What a Binder Needs on a Mixed Proline, Aromatic and Acidic Surface

The surface that the binder covers on its target mixes three kinds of ground: loops rich in proline and asparagine, a patch of strand carrying aromatic and polar side chains, and a strongly acidic loop. The target is a DUF3168 domain-containing protein from Acinetobacter, and the binder is a minibinder of 86 residues. Every structure and every outcome described here is computed, not measured, so whether any of these designs really binds is unknown.

Target sequence: MMTLSEAEKAIYQKIGQFNGVEKANLRIPNQPTVDGKPFVPPTNKLWCRVYIQYGDSQIAGIGNGPCIRDIGLISIQCFAPKNTGTIAMANLCDQWRDFLQSFGVSHLEVYKVHAPQSMDDDNFYANIVRAEFRVN
Starting binder sequence: SHYRFRSLEDFVRAARELAREMGVRMSDRELRRMADNLWRLYRAQRGGASLRESFRRLSRIEREFGPGDAYAASLLWELYAKLLNQ

The two are predicted to dock like this:
């Protein structure tokens, strides 16, 4: 059985292998920046911010007793410069969905990957990709 | 325990400096509210709040300050990181 802290570590470690944006532009909570300076969203490149939300524990299994699972949501916020078309964002979102659908982490199952959704932002063209997971 | 930020005012000062460094435009009133919310969240974590409760509170703070403004959201996350690593 994987604990919530083990799940978080495993998810963020796997997310760090994504290569659809420069590593400096893939932001994970409380991770060091490449140059040691505060991250400032770039205005001329695609960039992403990732976070996890855990839901309540879910009883699973039928028959001889309950099996408790934790469930959660991985949120990938994707940002592009405004007025640069839609194709780069569509490709980035496709890459994220493929990556999340093949998310091979032991004791953790991504069971649903949502279609990209539009997200409003004052400064960027933005979409969000969400994936639902459970921890066994 | 030894904290780098000795008071809310120390943290608000750091928030102003960081916002300036990052080029984030935010009123002083809003910046102080963001800092205060993060300060209270951090203090609750040190007082025993669970990981799930901490993420729920942080999500609520982000919904207040972050929607439609990726720069404000980035500032929020960078400020929270400063609290966690002090």
């Amino acid at each position: 059985m994987m604990t919530l802290s083990e799940a978080e570590k495993a998810i963020y470690q796997k997310i760090g292998q994504f290569n659809g944006v420069e590593k400096a532009n893939l932001r994970i909570p409380n991770q060091p920046t490449v140059d040691g300076k505060p991250f400032v969203p770039p205005t001329n490149k695609l960039w992403c911010r990732v976070y996890i939300q855990y839901g309540d524990s879910q009883i699973a299994g039928i028959g001889n007793g309950p099996c408790i699972r934790d469930i959660g949501l991985i949120s990938i916020q994707c940002f592009a410069p405004k007025n640069t078309g839609t194709i780069a964002m569509a490709n980035l979102c496709d890459q994220w969905r493929d990556f999340l659908q093949s998310f091979g982490v032991s004791h953790l199952e991504v069971y649903k990957v949502h279609a990209p959704q539009s997200m409003d932002d004052d400064n960027f063209y933005a979409n969000i990709v969400r994936a639902e997971f459970r921890v066994n | 325990s030894h904290y780098r930020f000795r008071s809310l005012e120390d943290f608000v000062r750091a928030a102003r400096e960081l916002a300036r460094e990052m080029g984030v435009r935010m009123s002083d009133r809003e910046l102080r509210r963001m800092a205060d919310n993060l300060w209270r969240l951090y203090r609750a974590q040190r007082g025993g709040a669970s990981l799930r409760e901490s993420f729920r509170r942080l999500s609520r703070i982000e919904r207040e300050f972050g929607p439609g403004d990726a720069y404000a959201a980035s500032l929020l996350w960078e400020l929270y990181a400063k609290l966690l690593n002090q």

Three binder helices and one loop make the starting interface. On helix 1, L18, E21 and M22 pack on the target's P38. On helix 3, R52 packs on the target's L4 and Y54, hydrogen-bonds to the backbone of G55 and forms a salt bridge with D70. In the loop before helix 4, G68 and D69 meet the target's D122 and D121 through backbone hydrogen bonds. Helix 4 does the most: A70 packs on the target's W47, F79 and F124, Y71 on P41, N123 and F124, W77 on P29 and R49, and N85 hydrogen-bonds to N30. Each round below changes the parent, meaning the best design so far, and asks how the variant compares.

What happens when the parent takes F55G on helix 3, G68D in the loop, and Y71E and E78M on helix 4?

Prediction: the variant is predicted to bind far more weakly, so the parent stays. In the parent, Y71 packs on the target's P41, N123 and F124, G68 shares a backbone hydrogen bond with D122, and E78 packs on P38 and hydrogen-bonds to the backbone of F39. The variant's placement is too uncertain to read new contacts. Two added acids near the target's D120 to D122 probably meet repulsion, but the four mutations cannot be separated.

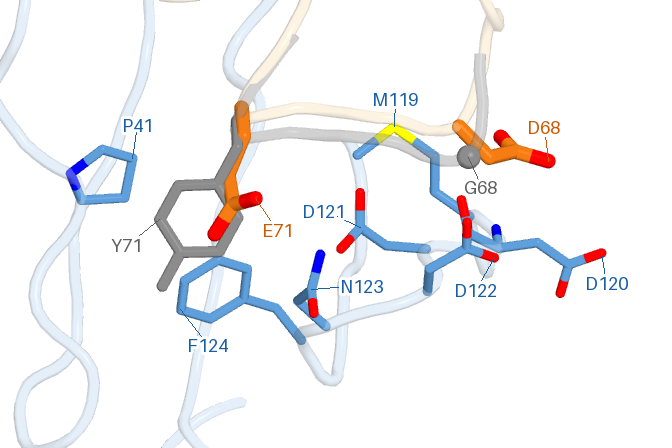
Y71E and G68D laid onto the parent's pose, with the target's P41, D121, D122, N123 and F124; old side chains are gray, new ones orange and target residues blue. Each close-up shows one of several predicted models, with close polar atoms joined by dashes; only those that persist from model to model count as bonds in the text.

How does the parent respond to L51V and R52Q on helix 3 together with A81R on helix 4?

Prediction: this variant is expected to be a stronger binder, and it becomes the parent. Q52 still packs on the target's L4 and Y54, though the salt bridge with D70 and the hydrogen bond to the backbone of G55 are gone. R81 now packs on N30 and T33, where A81 made only slight contact with N30. The longer side chain at 81 may help, but the round does not isolate it. V51 touches E8 as lightly as L51 did, and E78 loses its hydrogen bond to F39.

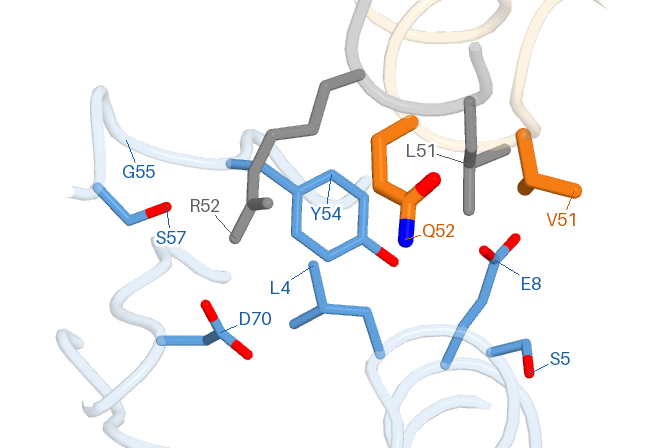
R52Q and L51V, with the target's L4, E8, Y54, G55 and D70.

What do S74N, E78R and N85D, all on helix 4, do to the new parent?

Prediction: the trio is predicted to bind far more weakly and is dropped. In the parent, S74 packs on the target's P41, E78 on P38 and F39, and N85 hydrogen-bonds to N30. The model does not settle on a reliable position for the variant. Reversing the charge at 78 and adding one at 85 may both be unwelcome, yet nothing here shows which mutation matters most.

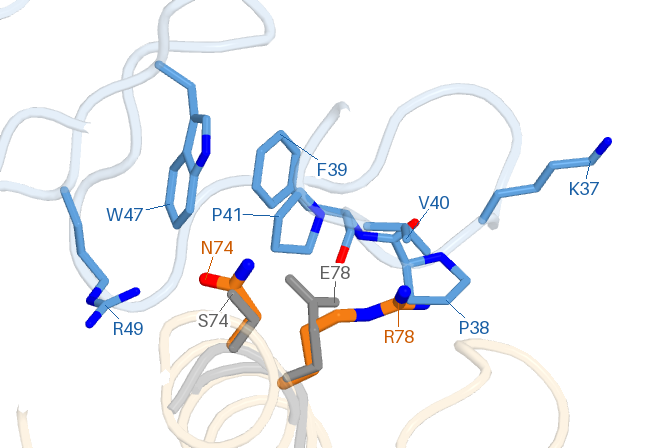
E78R and S74N laid onto the parent's pose, with the target's P38, F39, P41 and R49.

What if N85->L is made alone, near the end of helix 4?

Prediction: the variant is expected to be a far weaker binder, and the parent is kept. N85 hydrogen-bonds to the target's N30, whereas L85 only grazes it. The likely reason is polarity: a leucine side chain cannot form a hydrogen bond.

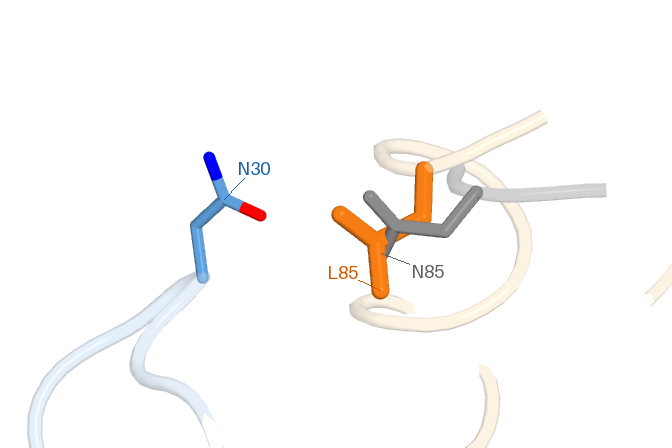
N85L, with the target's N30.

How does the parent fare with L18E and E21R on helix 1 and L84V on helix 4?

Prediction: much worse, since the variant is predicted to bind far more weakly and is not carried forward. L18 and E21 both pack on the target's P38, and L84 packs on N30. No dependable placement comes with the new residues. A charge in place of greasy L18 probably suits the proline poorly, but the blame cannot be divided among three mutations.

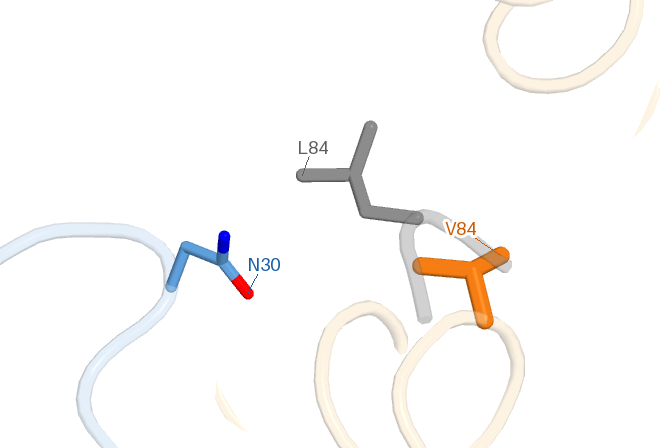
L84V laid onto the parent's pose, with the target's N30.

Does K82->F, on helix 4, change the outcome?

Prediction: hardly at all; the variant is predicted to bind about as tightly, and the parent stays. Neither K82 nor F82 holds a steady contact with the target, which fits a neutral result. Elsewhere, E78 regains its hydrogen bond to the backbone of F39 and R81 packs on Q31, without a predicted gain overall.

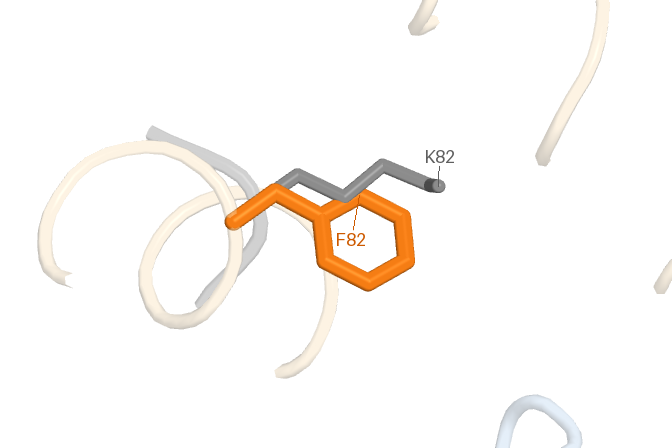
K82F, with no target residue close enough to be drawn.

What follows from W77->Y, one aromatic residue for another on helix 4?

Prediction: the variant is expected to be a far weaker binder, so W77 remains in the parent. W77 packs on the target's I28, P29, R49 and Y51, while Y77 keeps only R49. The smaller ring probably covers less of this patch.

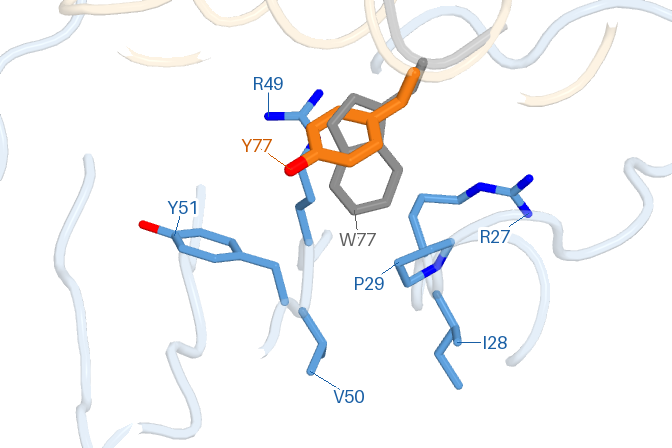
W77Y, with the target's I28, P29, R49 and Y51.

And E21->K, on helix 1?

Prediction: the mutation is predicted to weaken binding greatly, and it is rejected. E21 packs on the target's P38; K21 scarcely reaches it. A salt bridge between the binder's E62 and the target's R49 also disappears, while E78 regains its hydrogen bond to the backbone of F39. The lost contacts fit the direction of the result, though they seem modest for its size.

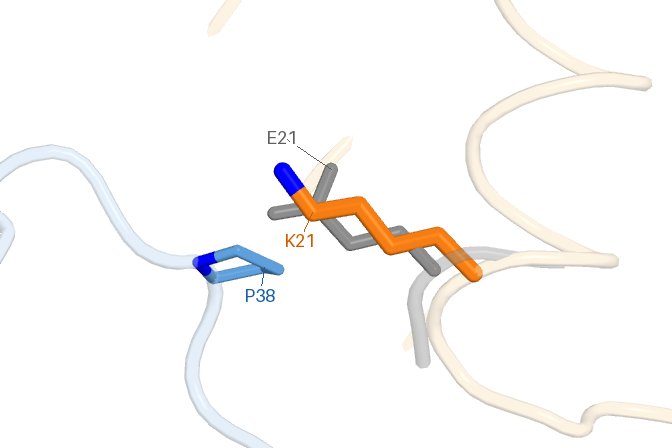
E21K, with the target's P38.

What comes of V51K on helix 3, D69R in the loop, and Y71G and A73Q on helix 4?

Prediction: the group is predicted to bind far more weakly, leaving the parent unchanged. The parent's D69 makes a backbone hydrogen bond to the target's D121 but sits near the like charge of D122, and Y71 packs on P41, N123 and F124. V51 and A73 make only light contact, with E8 and R49. The variant's own contacts cannot be trusted. Glycine has no side chain to replace the tyrosine's packing, a plausible part of the loss, but not one this round isolates.

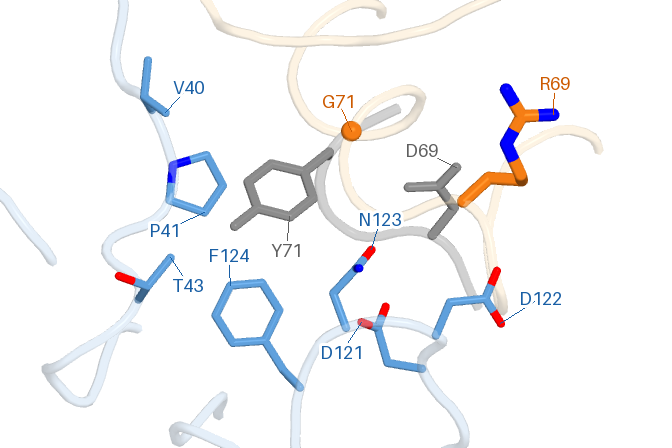
Y71G and D69R laid onto the parent's pose, with the target's P41, D121, D122, N123 and F124.

Is F55->V, on helix 3, a help or a hindrance?

Prediction: neither, as the variant is expected to be about as strong a binder, and the parent holds its place. F55 packs on the target's P29, and V55 packs on Q53 instead. One modest contact seems to replace another. E78 again regains its hydrogen bond to the backbone of F39.

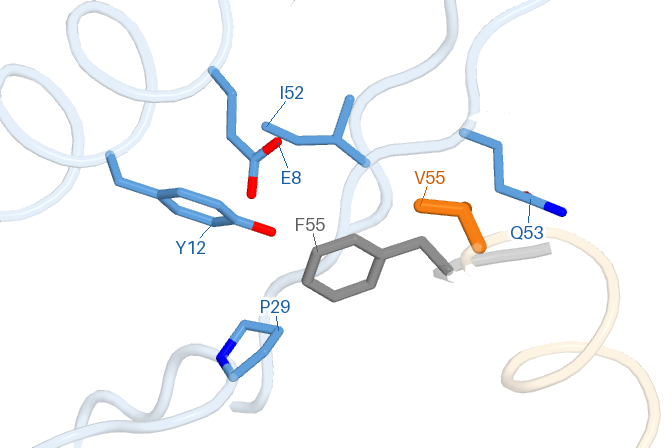
F55V, with the target's P29, I52 and Q53.

What if V51L on helix 3, G66S in the loop, and W77Y and K82F on helix 4 are made together?

Prediction: the combination is predicted to bind more tightly, and all four mutations pass into the new parent. Y77 again packs only on the target's R49, losing I28, P29 and Y51. L51 still just brushes E8, S66 has no steady contact, F82 lightly meets P38, and E78 regains its hydrogen bond to the backbone of F39. These contacts do not explain why W77Y, so costly alone, is tolerated here. Its effect evidently depends on its companions, but which one matters is unresolved.

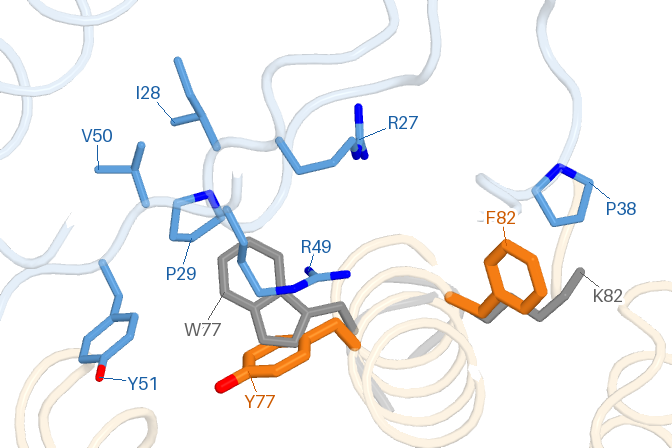
W77Y and K82F, with the target's I28, P29, P38, R49 and Y51.

How does the new parent take L18V and E21R on helix 1 with A70Y and Y71L on helix 4?

Prediction: badly; the variant is expected to be a far weaker binder and is set aside. A70 packs on the target's W47, F79 and F124 and makes a backbone hydrogen bond to D121. Y71 packs on V40, P41, N123 and F124, while L18 and E21 pack on P38. The model offers no firm position for the replacements. Tyrosine may be too bulky for the place alanine fills, but the mutations are not separated.

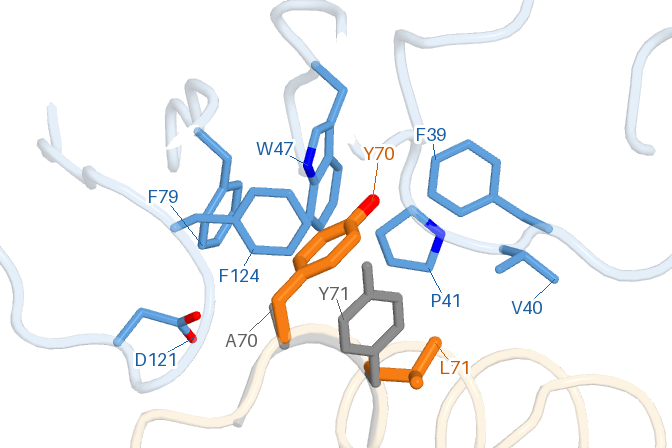
A70Y and Y71L laid onto the parent's pose, with the target's V40, P41, W47, F79 and F124.

What does E62->L do, on helix 3?

Prediction: the variant is predicted to bind far more weakly, so E62 stays. In this parent E62 only skims the target's Q77, and the variant's placement is unreliable. Leucine removes a negative charge, but so slight a contact does not account for so large a predicted loss.

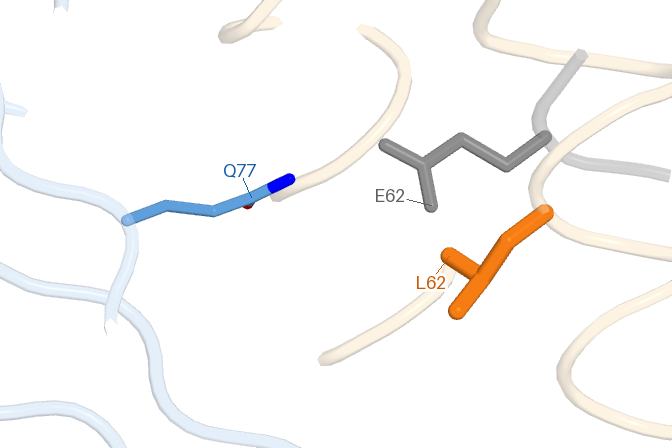
E62L, with the target's Q77.

What if R81->I is made on helix 4?

Prediction: the variant is expected to be a weaker binder, though not drastically so, and R81 is retained. R81 packs on the target's N30 and Q31, despite the like charge of R27 nearby; I81 packs on P29 instead. Isoleucine is probably less suited to this polar stretch of loop. S74 also exchanges its hydrogen bond to the backbone of F39 for one to R49, and Y71 loses its packing on V40.

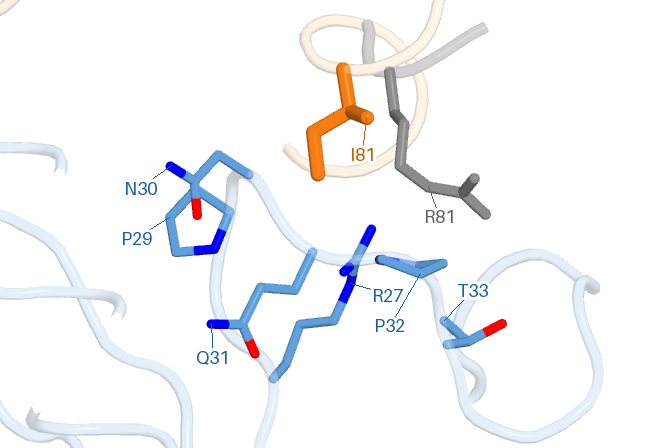
R81I, with the target's R27, P29, N30 and Q31.

Position 55 returns: what does F55->S do on helix 3?

Prediction: the mutation is predicted to tighten binding, and the variant becomes the parent. F55 has no steady contact with the target in this parent. S55 hydrogen-bonds to the backbone of I52 and packs on Y54. A small polar side chain can form a hydrogen bond that phenylalanine's cannot, which likely helps.

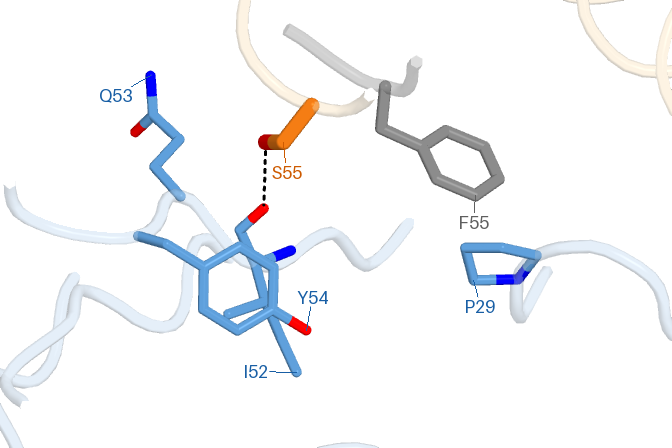
F55S, with the target's P29, I52, Q53 and Y54.

How does this parent respond to L18D on helix 1 with A70Y, E78V and L84S on helix 4?

Prediction: the variant is predicted to bind far more weakly, and the parent stands. E78 forms a salt bridge with the target's R27, packs on P38 and hydrogen-bonds to the backbone of F39; L18 packs on P38, L84 on N30, and A70 on W47, F79 and F124. The variant yields no trustworthy contacts. Valine cannot keep E78's charged and polar roles, a likely but unisolated contribution.

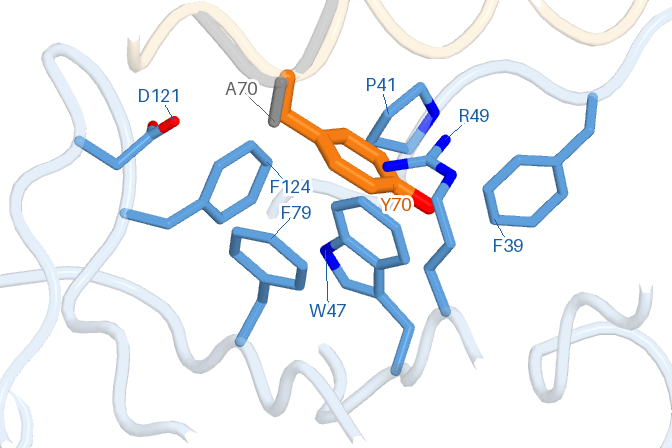
A70Y laid onto the parent's pose, with the target's W47, F79, D121 and F124.

The best design overall is therefore the parent left by F55->S. It is predicted to bind far more tightly than the starting design, and its modelled interface is a confident one.

Final binder sequence: SHYRFRSLEDFVRAARELAREMGVRMSDRELRRMADNLWRLYRAQRGGASLQESSRRLSRIEREFSPGDAYAASLLYELYRFLLNQ

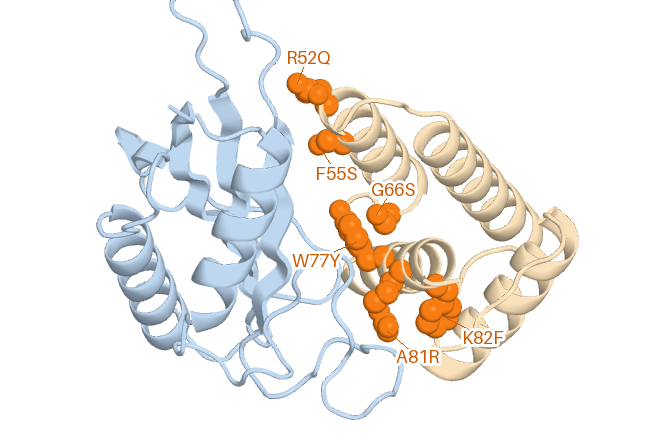
The whole final complex, with the target pale blue, the binder pale orange and the side chains that differ from the start shown as orange spheres.

Taken together, the predictions favor a binder that treats each part of this surface differently. Against the target's P38, they favor L18 and E21 on helix 1: E21->K fails alone, while changes at L18 fail only in company. Against the aromatic patch of W47, F79 and F124, small A70 fits, and Y71 covers P41, N123 and F124; every group that alters either one fares far worse, though neither is tested alone.

Near N30 and Q31, the predictions favor polar reach: N85 over leucine, and R81 over isoleucine. L84 also packs on N30, but its replacements appear only in groups. E78 looks worth keeping for R27, P38 and F39, with the same caution. At 55, a small polar serine does better than phenylalanine, while valine merely matches it.

What to avoid follows from this: a greasy residue at 85 or 62, lysine at 21, and, more tentatively, extra acid beside the target's D120 to D122 or bulk at 70. Position 77 calls for an aromatic judged in context, since tyrosine is predicted to hurt alone yet sits in the best design.